# Point mutations in a nanobody against a halobacterial transcriptional regulator

The target was a helix-turn-helix transcriptional regulator from Halobacteria.

Target sequence: MNDLTGFQRDLLFVCAGHDHPSGQDIKAHIEEYLGGEVNNGRLYPNLDILVEAGLVEKGTLDQRTNYYELTEEGRRAIRQRWAWERRQHSRASDARSDNTVGSSAD

Starting nanobody (VHH), numbered sequentially along the chain: QVQLVESGGGLVQAGGSLRLSCAASGSISSIDTVGWYRQAPGKERELVAAIVVSLDYPYYADSVKGRFTISRDNAKNTVYLQMNSLKPEDTAVYYCAANEDDELPPYWGQGTQVTVSS

All structures and effects described here were computed, and none was confirmed by experiment.

## N99W

Asn99, in CDR3 of the nanobody, was replaced by tryptophan. In the starting design, which served as the first reference, it hydrogen-bonded to target Asn39 and lay against target Arg42. In the N99W mutant, the predicted interaction with the target was weakened, and the mutation was dropped.

The mutant could not be placed reliably on the target. The indole ring may have been too bulky for a site that had held a small polar group.

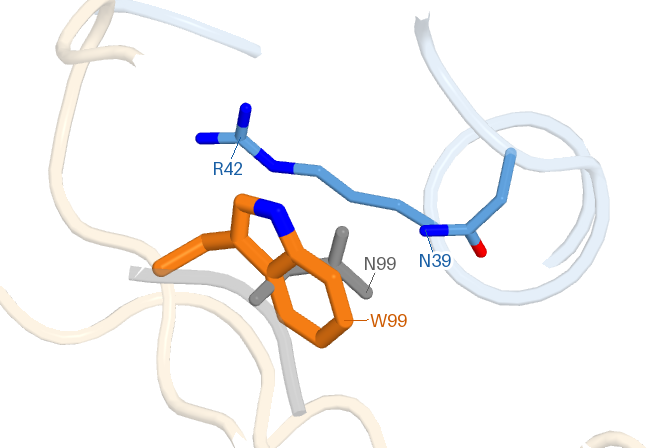
N99W beside target Asn39 and Arg42, with the old side chain in gray, the new one in orange and target residues in blue. Dashes in these pictures mark polar contacts in a single prediction; only those that persist from model to model count as bonds in the text.

## Y59E

Glutamate was substituted for Tyr59 of CDR2, which rested against target Tyr44, Pro45 and Asp48. The calculations indicated that Y59E strongly disfavored complex formation, so tyrosine was retained.

No dependable binding geometry emerged. The mutation probably carried a double cost, removing a broad packing surface while bringing a negative charge toward target Asp48.

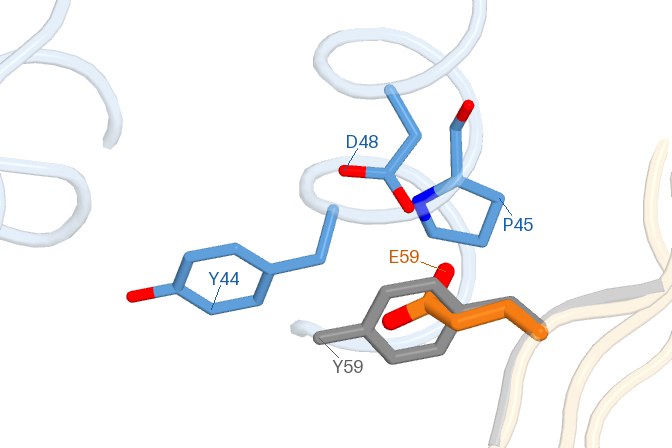
Y59E superimposed on the reference pose, with target Tyr44, Pro45 and Asp48.

## L55V

Leu55 of CDR2, in contact with target Ile49, was shortened to valine. The change was predicted to be roughly neutral for binding and was not adopted.

Valine still reached target Ile49, which may explain the tolerance. Elsewhere, hydrogen bonds formed from binder Thr33 to target Asn46 and from binder Asp101 to the backbone of target Gly6 and Phe7, while the bond between binder Asn99 and target Asn39 disappeared.

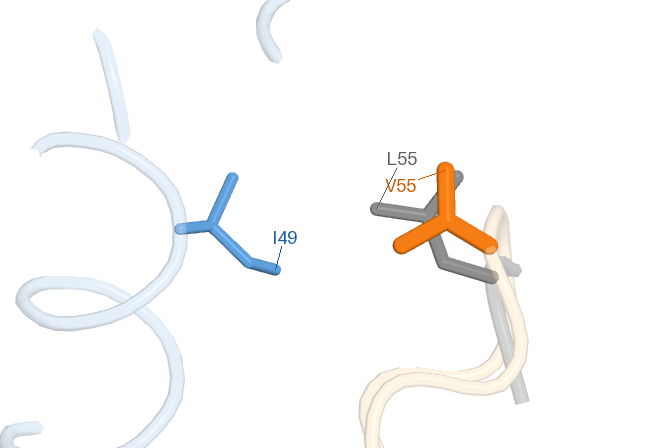
L55V next to target Ile49.

## Y57E

Tyr57 of CDR2, which lay across Asp48, Ile49 and Glu52 on a target helix, was changed to glutamate. The mutant was predicted to be a severely impaired binder and was discarded.

Its position on the target was too uncertain for contacts to be assigned. A carboxylate would be expected to repel target Asp48 and Glu52 and to cover the hydrophobic Ile49 poorly.

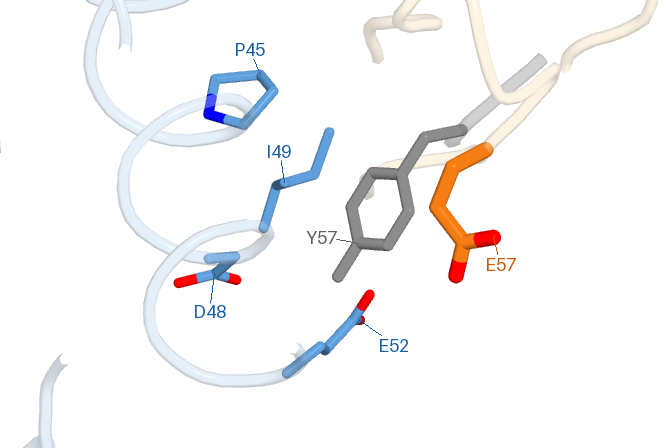
Y57E with target Pro45, Asp48, Ile49 and Glu52.

## E103S

Serine replaced Glu103, a CDR3 residue with no persistent target contact. Relative to the reference, the predicted affinity was neither appreciably raised nor lowered, and glutamate was kept.

Serine also failed to engage the target consistently, suggesting that the length and charge of this side chain mattered little.

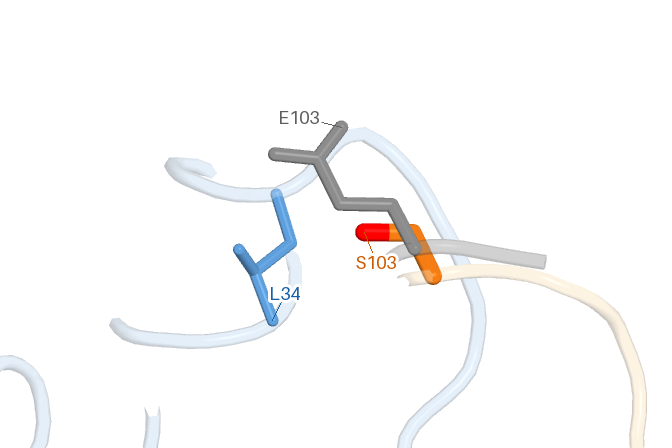
E103S and target Leu34.

## Y57M

Binder Tyr57, the partner of target Asp48, Ile49 and Glu52, was next changed to methionine. In the presence of Y57M, modelled binding appeared greatly diminished, and the reference was unchanged.

The calculation gave no well-defined complex. Because methionine is uncharged, repulsion alone could not explain both results at this position. The loss common to Y57E and Y57M was the flat, hydroxyl-bearing ring, which probably suited this partly hydrophobic, partly acidic surface better than a flexible chain did.

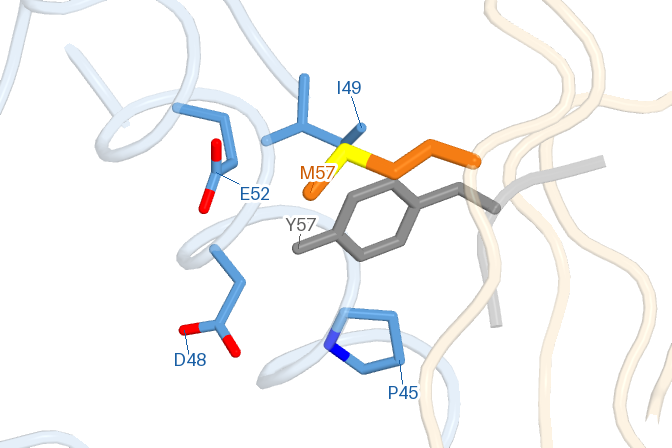
Y57M with target Pro45, Asp48, Ile49 and Glu52.

## D102M

Asp102 of CDR3, which only grazed target Arg42, was replaced by methionine. The computed interaction with the target was weakened in this mutant, and aspartate stayed.

Methionine made similarly marginal contact with target Arg42, so the contacts did not explain the loss.

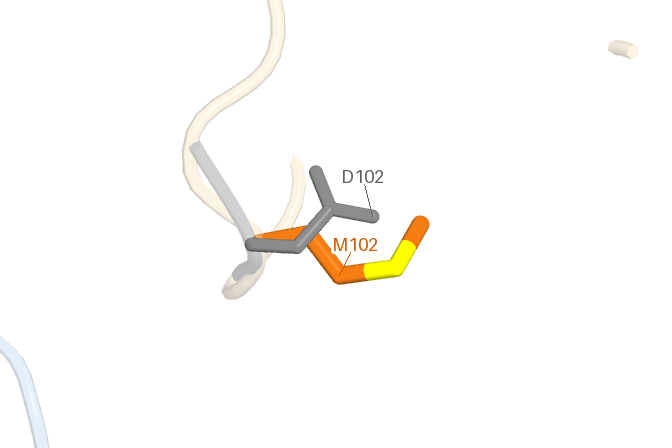
D102M, with no target residue near enough to be drawn.

## L104V

Leu104 of CDR3 had no stable partner on the target and was changed to valine. The calculations indicated that L104V favored complex formation, and this mutant became the reference.

Val104 settled against target Leu34 and Gly36. Binder Thr33 gained a hydrogen bond to target Asn46, and binder Asp101 bonded to the backbone of target Gly6 and Phe7, whereas binder Tyr37 and Asn99 lost their hydrogen bonds to target Asn39. The same new bonds had appeared in L55V without net benefit. The likelier source of the gain was therefore the fit of the compact, beta-branched valine where a target helix gave way to a loop.

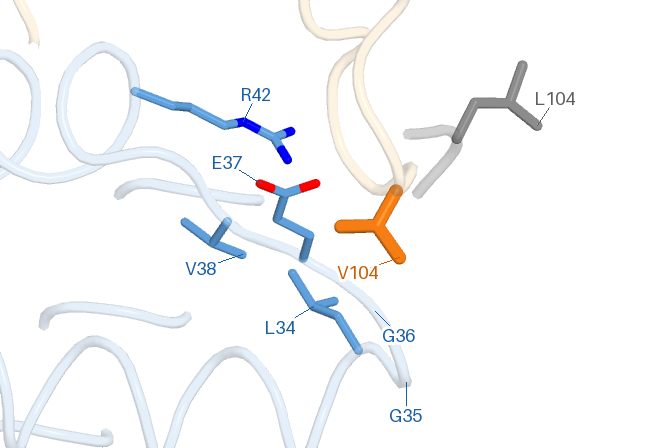
L104V with target Leu34, Gly35, Gly36, Glu37, Val38 and Arg42.

## S54G

In the L104V background, Ser54 of CDR2, which brushed target Thr5, was reduced to glycine. The predicted effect on binding was essentially neutral, and the mutation was not carried forward.

Glycine made no lasting target contact. The serine side chain had apparently contributed little.

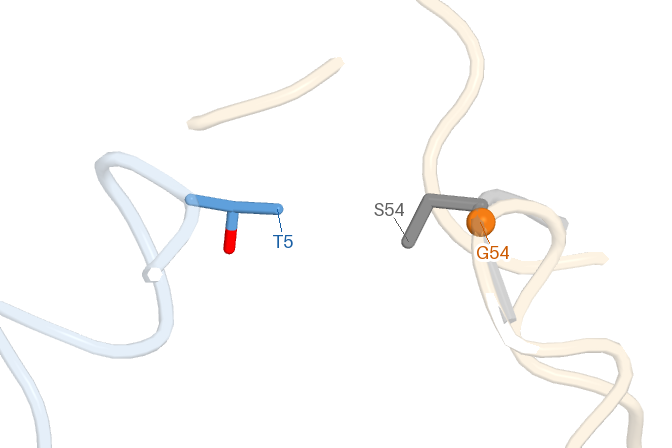
S54G near target Thr5.

## N99R

Arginine was introduced at binder Asn99, which in this reference touched target Arg42 but no longer hydrogen-bonded to target Asn39. The result was a greatly impaired binder in the prediction, and it was set aside.

No reliable pose was obtained. A positive charge beside target Arg42 was probably unfavorable, and together with N99W the result suggested limited room for a large side chain.

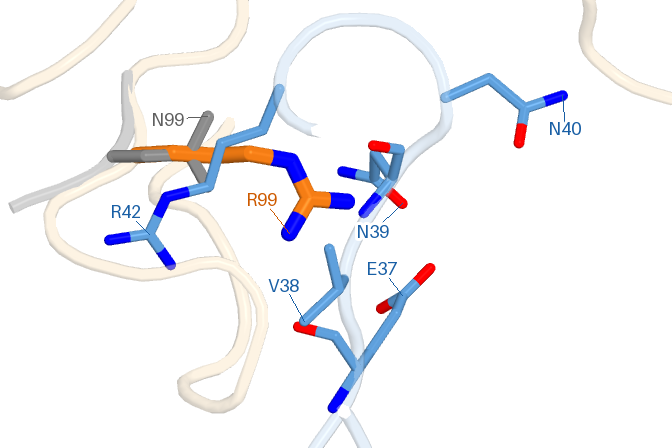
N99R superimposed on the reference pose, with target Glu37, Val38, Asn39, Asn40 and Arg42.

## L55G

Mutation to glycine removed the side chain of binder Leu55, which leaned on target Ile49. The computed affinity remained about level with that of the reference, and leucine was retained.

Gly55 had no consistent contact with the target. Since both valine and glycine were tolerated, packing from this position appeared dispensable, perhaps because binder Val52 and Tyr57 also covered target Ile49.

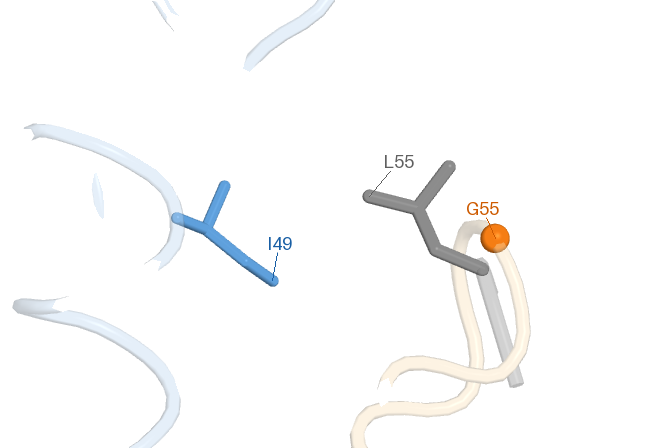
L55G next to target Ile49.

## D101E

Asp101 of CDR3, hydrogen-bonded to the backbone of target Gly6 and Phe7, was lengthened to glutamate. With D101E present, predicted binding appeared enhanced, and the mutation joined L104V in the reference.

Glu101 gave up those bonds and only skimmed target Arg42. Binder Tyr37 and Asn99 regained their hydrogen bonds to target Asn39, and binder Pro106 came against target Glu37. Binder Thr33 lost its bond to target Asn46, and binder Asp102 no longer sat close to the like-charged target Asp10. The benefit thus seemed indirect, arising from a repositioned loop and reduced repulsion more than from contacts of the glutamate itself.

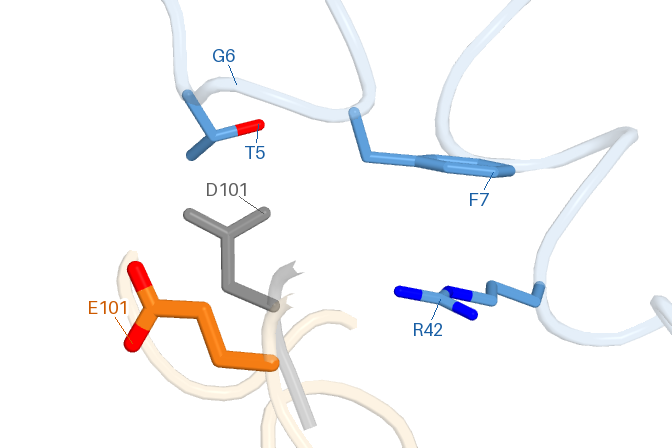
D101E with target Thr5, Gly6, Phe7 and Arg42.

## P106V

Pro106 of CDR3, now seated against target Glu37 and Asn39, was replaced by valine. In the P106V mutant, the modelled interaction was sharply weakened, so proline was kept.

Val106 retained only a glancing contact with target Asn39, and binder Val104 lost its packing against target Leu34. Proline restricts the backbone, and its ring may have both supplied a contact surface and held the neighboring part of CDR3 in place.

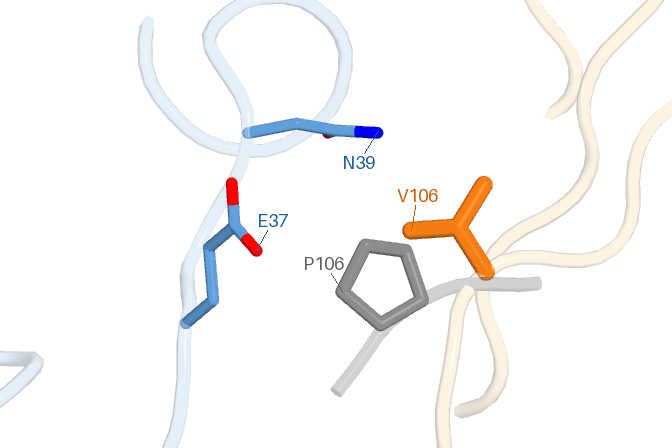
P106V beside target Glu37 and Asn39.

## E103Y

Tyrosine replaced binder Glu103, whose backbone hydrogen-bonded to target Arg42 in this reference. The calculations indicated that E103Y was approximately neutral toward complex formation, and it was not adopted.

Tyr103 contacted target Leu34 in place of that bond. As with E103S, side-chain identity seemed to matter little here, even when it supplied a new hydrophobic contact.

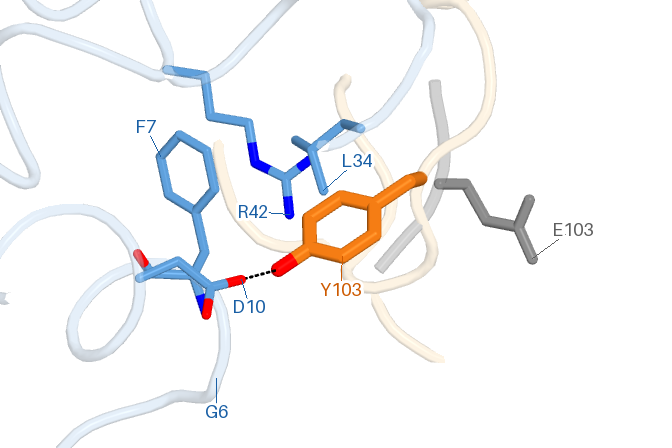
E103Y with target Gly6, Phe7, Asp10, Leu34 and Arg42.

## N99D

Binder Asn99, again hydrogen-bonded to target Asn39 and touching target Arg42, was changed to aspartate. The mutation was predicted to stabilize binding and was added to L104V and D101E in the reference.

Asp99 hydrogen-bonded to both the backbone and the side chain of target Asn39 and lay against that residue and Arg42. Binder Asp32 gained a hydrogen bond to target Asn46, and framework Trp108 met target Asn39. The bonds from binder Tyr37 to target Asn39 and from the binder Glu103 backbone to target Arg42 were lost.

Unlike tryptophan and arginine, aspartate preserved the size of asparagine. Its carboxylate probably helped by accepting hydrogen bonds while complementing the positive charge of target Arg42.

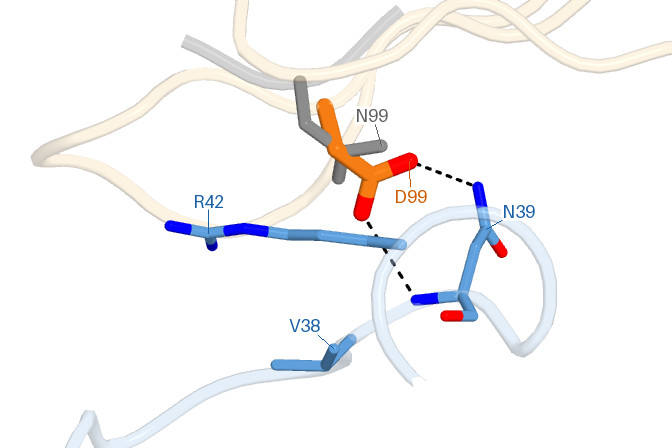
N99D with target Val38, Asn39 and Arg42.

## E100Y

Glu100 of CDR3, which hydrogen-bonded to target Arg42 through its backbone, was replaced by tyrosine. In the presence of E100Y, computed binding appeared largely unaffected, and the reference stood.

Tyr100 kept the same bond. A main-chain interaction need not depend on the side chain, which probably accounted for the tolerance.

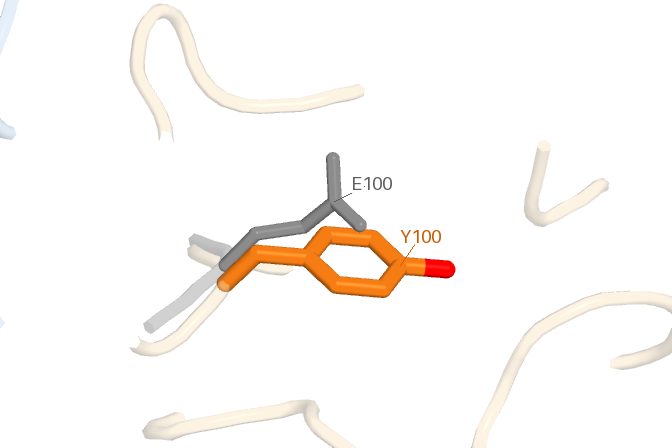
E100Y, with no target residue close enough to be shown.

## L104V, D101E and N99D combined

The best design carried L104V, D101E and N99D, all in CDR3. Its interface was modelled with confidence, and its predicted binding was far better than that of the starting nanobody.

Final sequence: QVQLVESGGGLVQAGGSLRLSCAASGSISSIDTVGWYRQAPGKERELVAAIVVSLDYPYYADSVKGRFTISRDNAKNTVYLQMNSLKPEDTAVYYCAADEEDEVPPYWGQGTQVTVSS

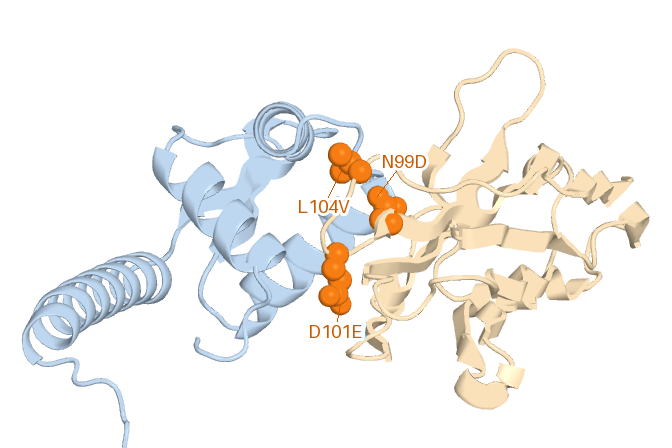
The final complex, with the target in pale blue, the nanobody in pale orange and the side chains introduced by N99D, D101E and L104V as orange spheres.

## What the predictions favored

Against the helical target surface from Tyr44 to Glu52, the predictions favored tyrosines at binder positions 57 and 59. Both supplied broad packing surfaces, and Tyr57 also hydrogen-bonded to target Glu52 in the final model.

Around target Asn39 and Arg42, they favored a small acidic residue at binder position 99. Beside it, CDR3 fared best with a compact valine at 104 against target Leu34 and Gly36, proline at 106 against target Glu37 and Asn39, and glutamate at 101, whose benefit seemed indirect. Binder Asp32 formed a salt bridge with target Arg42, and framework Tyr37, Leu47 and Trp108 covered target Asn39 to Gly41, although these binder positions were not tested by mutation.

Binder positions 54, 55, 100 and 103 tolerated the substitutions tried but offered no predicted gain. The changes to avoid, according to the predictions, were bulky or positive side chains at 99, methionine in place of Asp102, loss of the proline at 106, and loss of the tyrosine at either 57 or 59.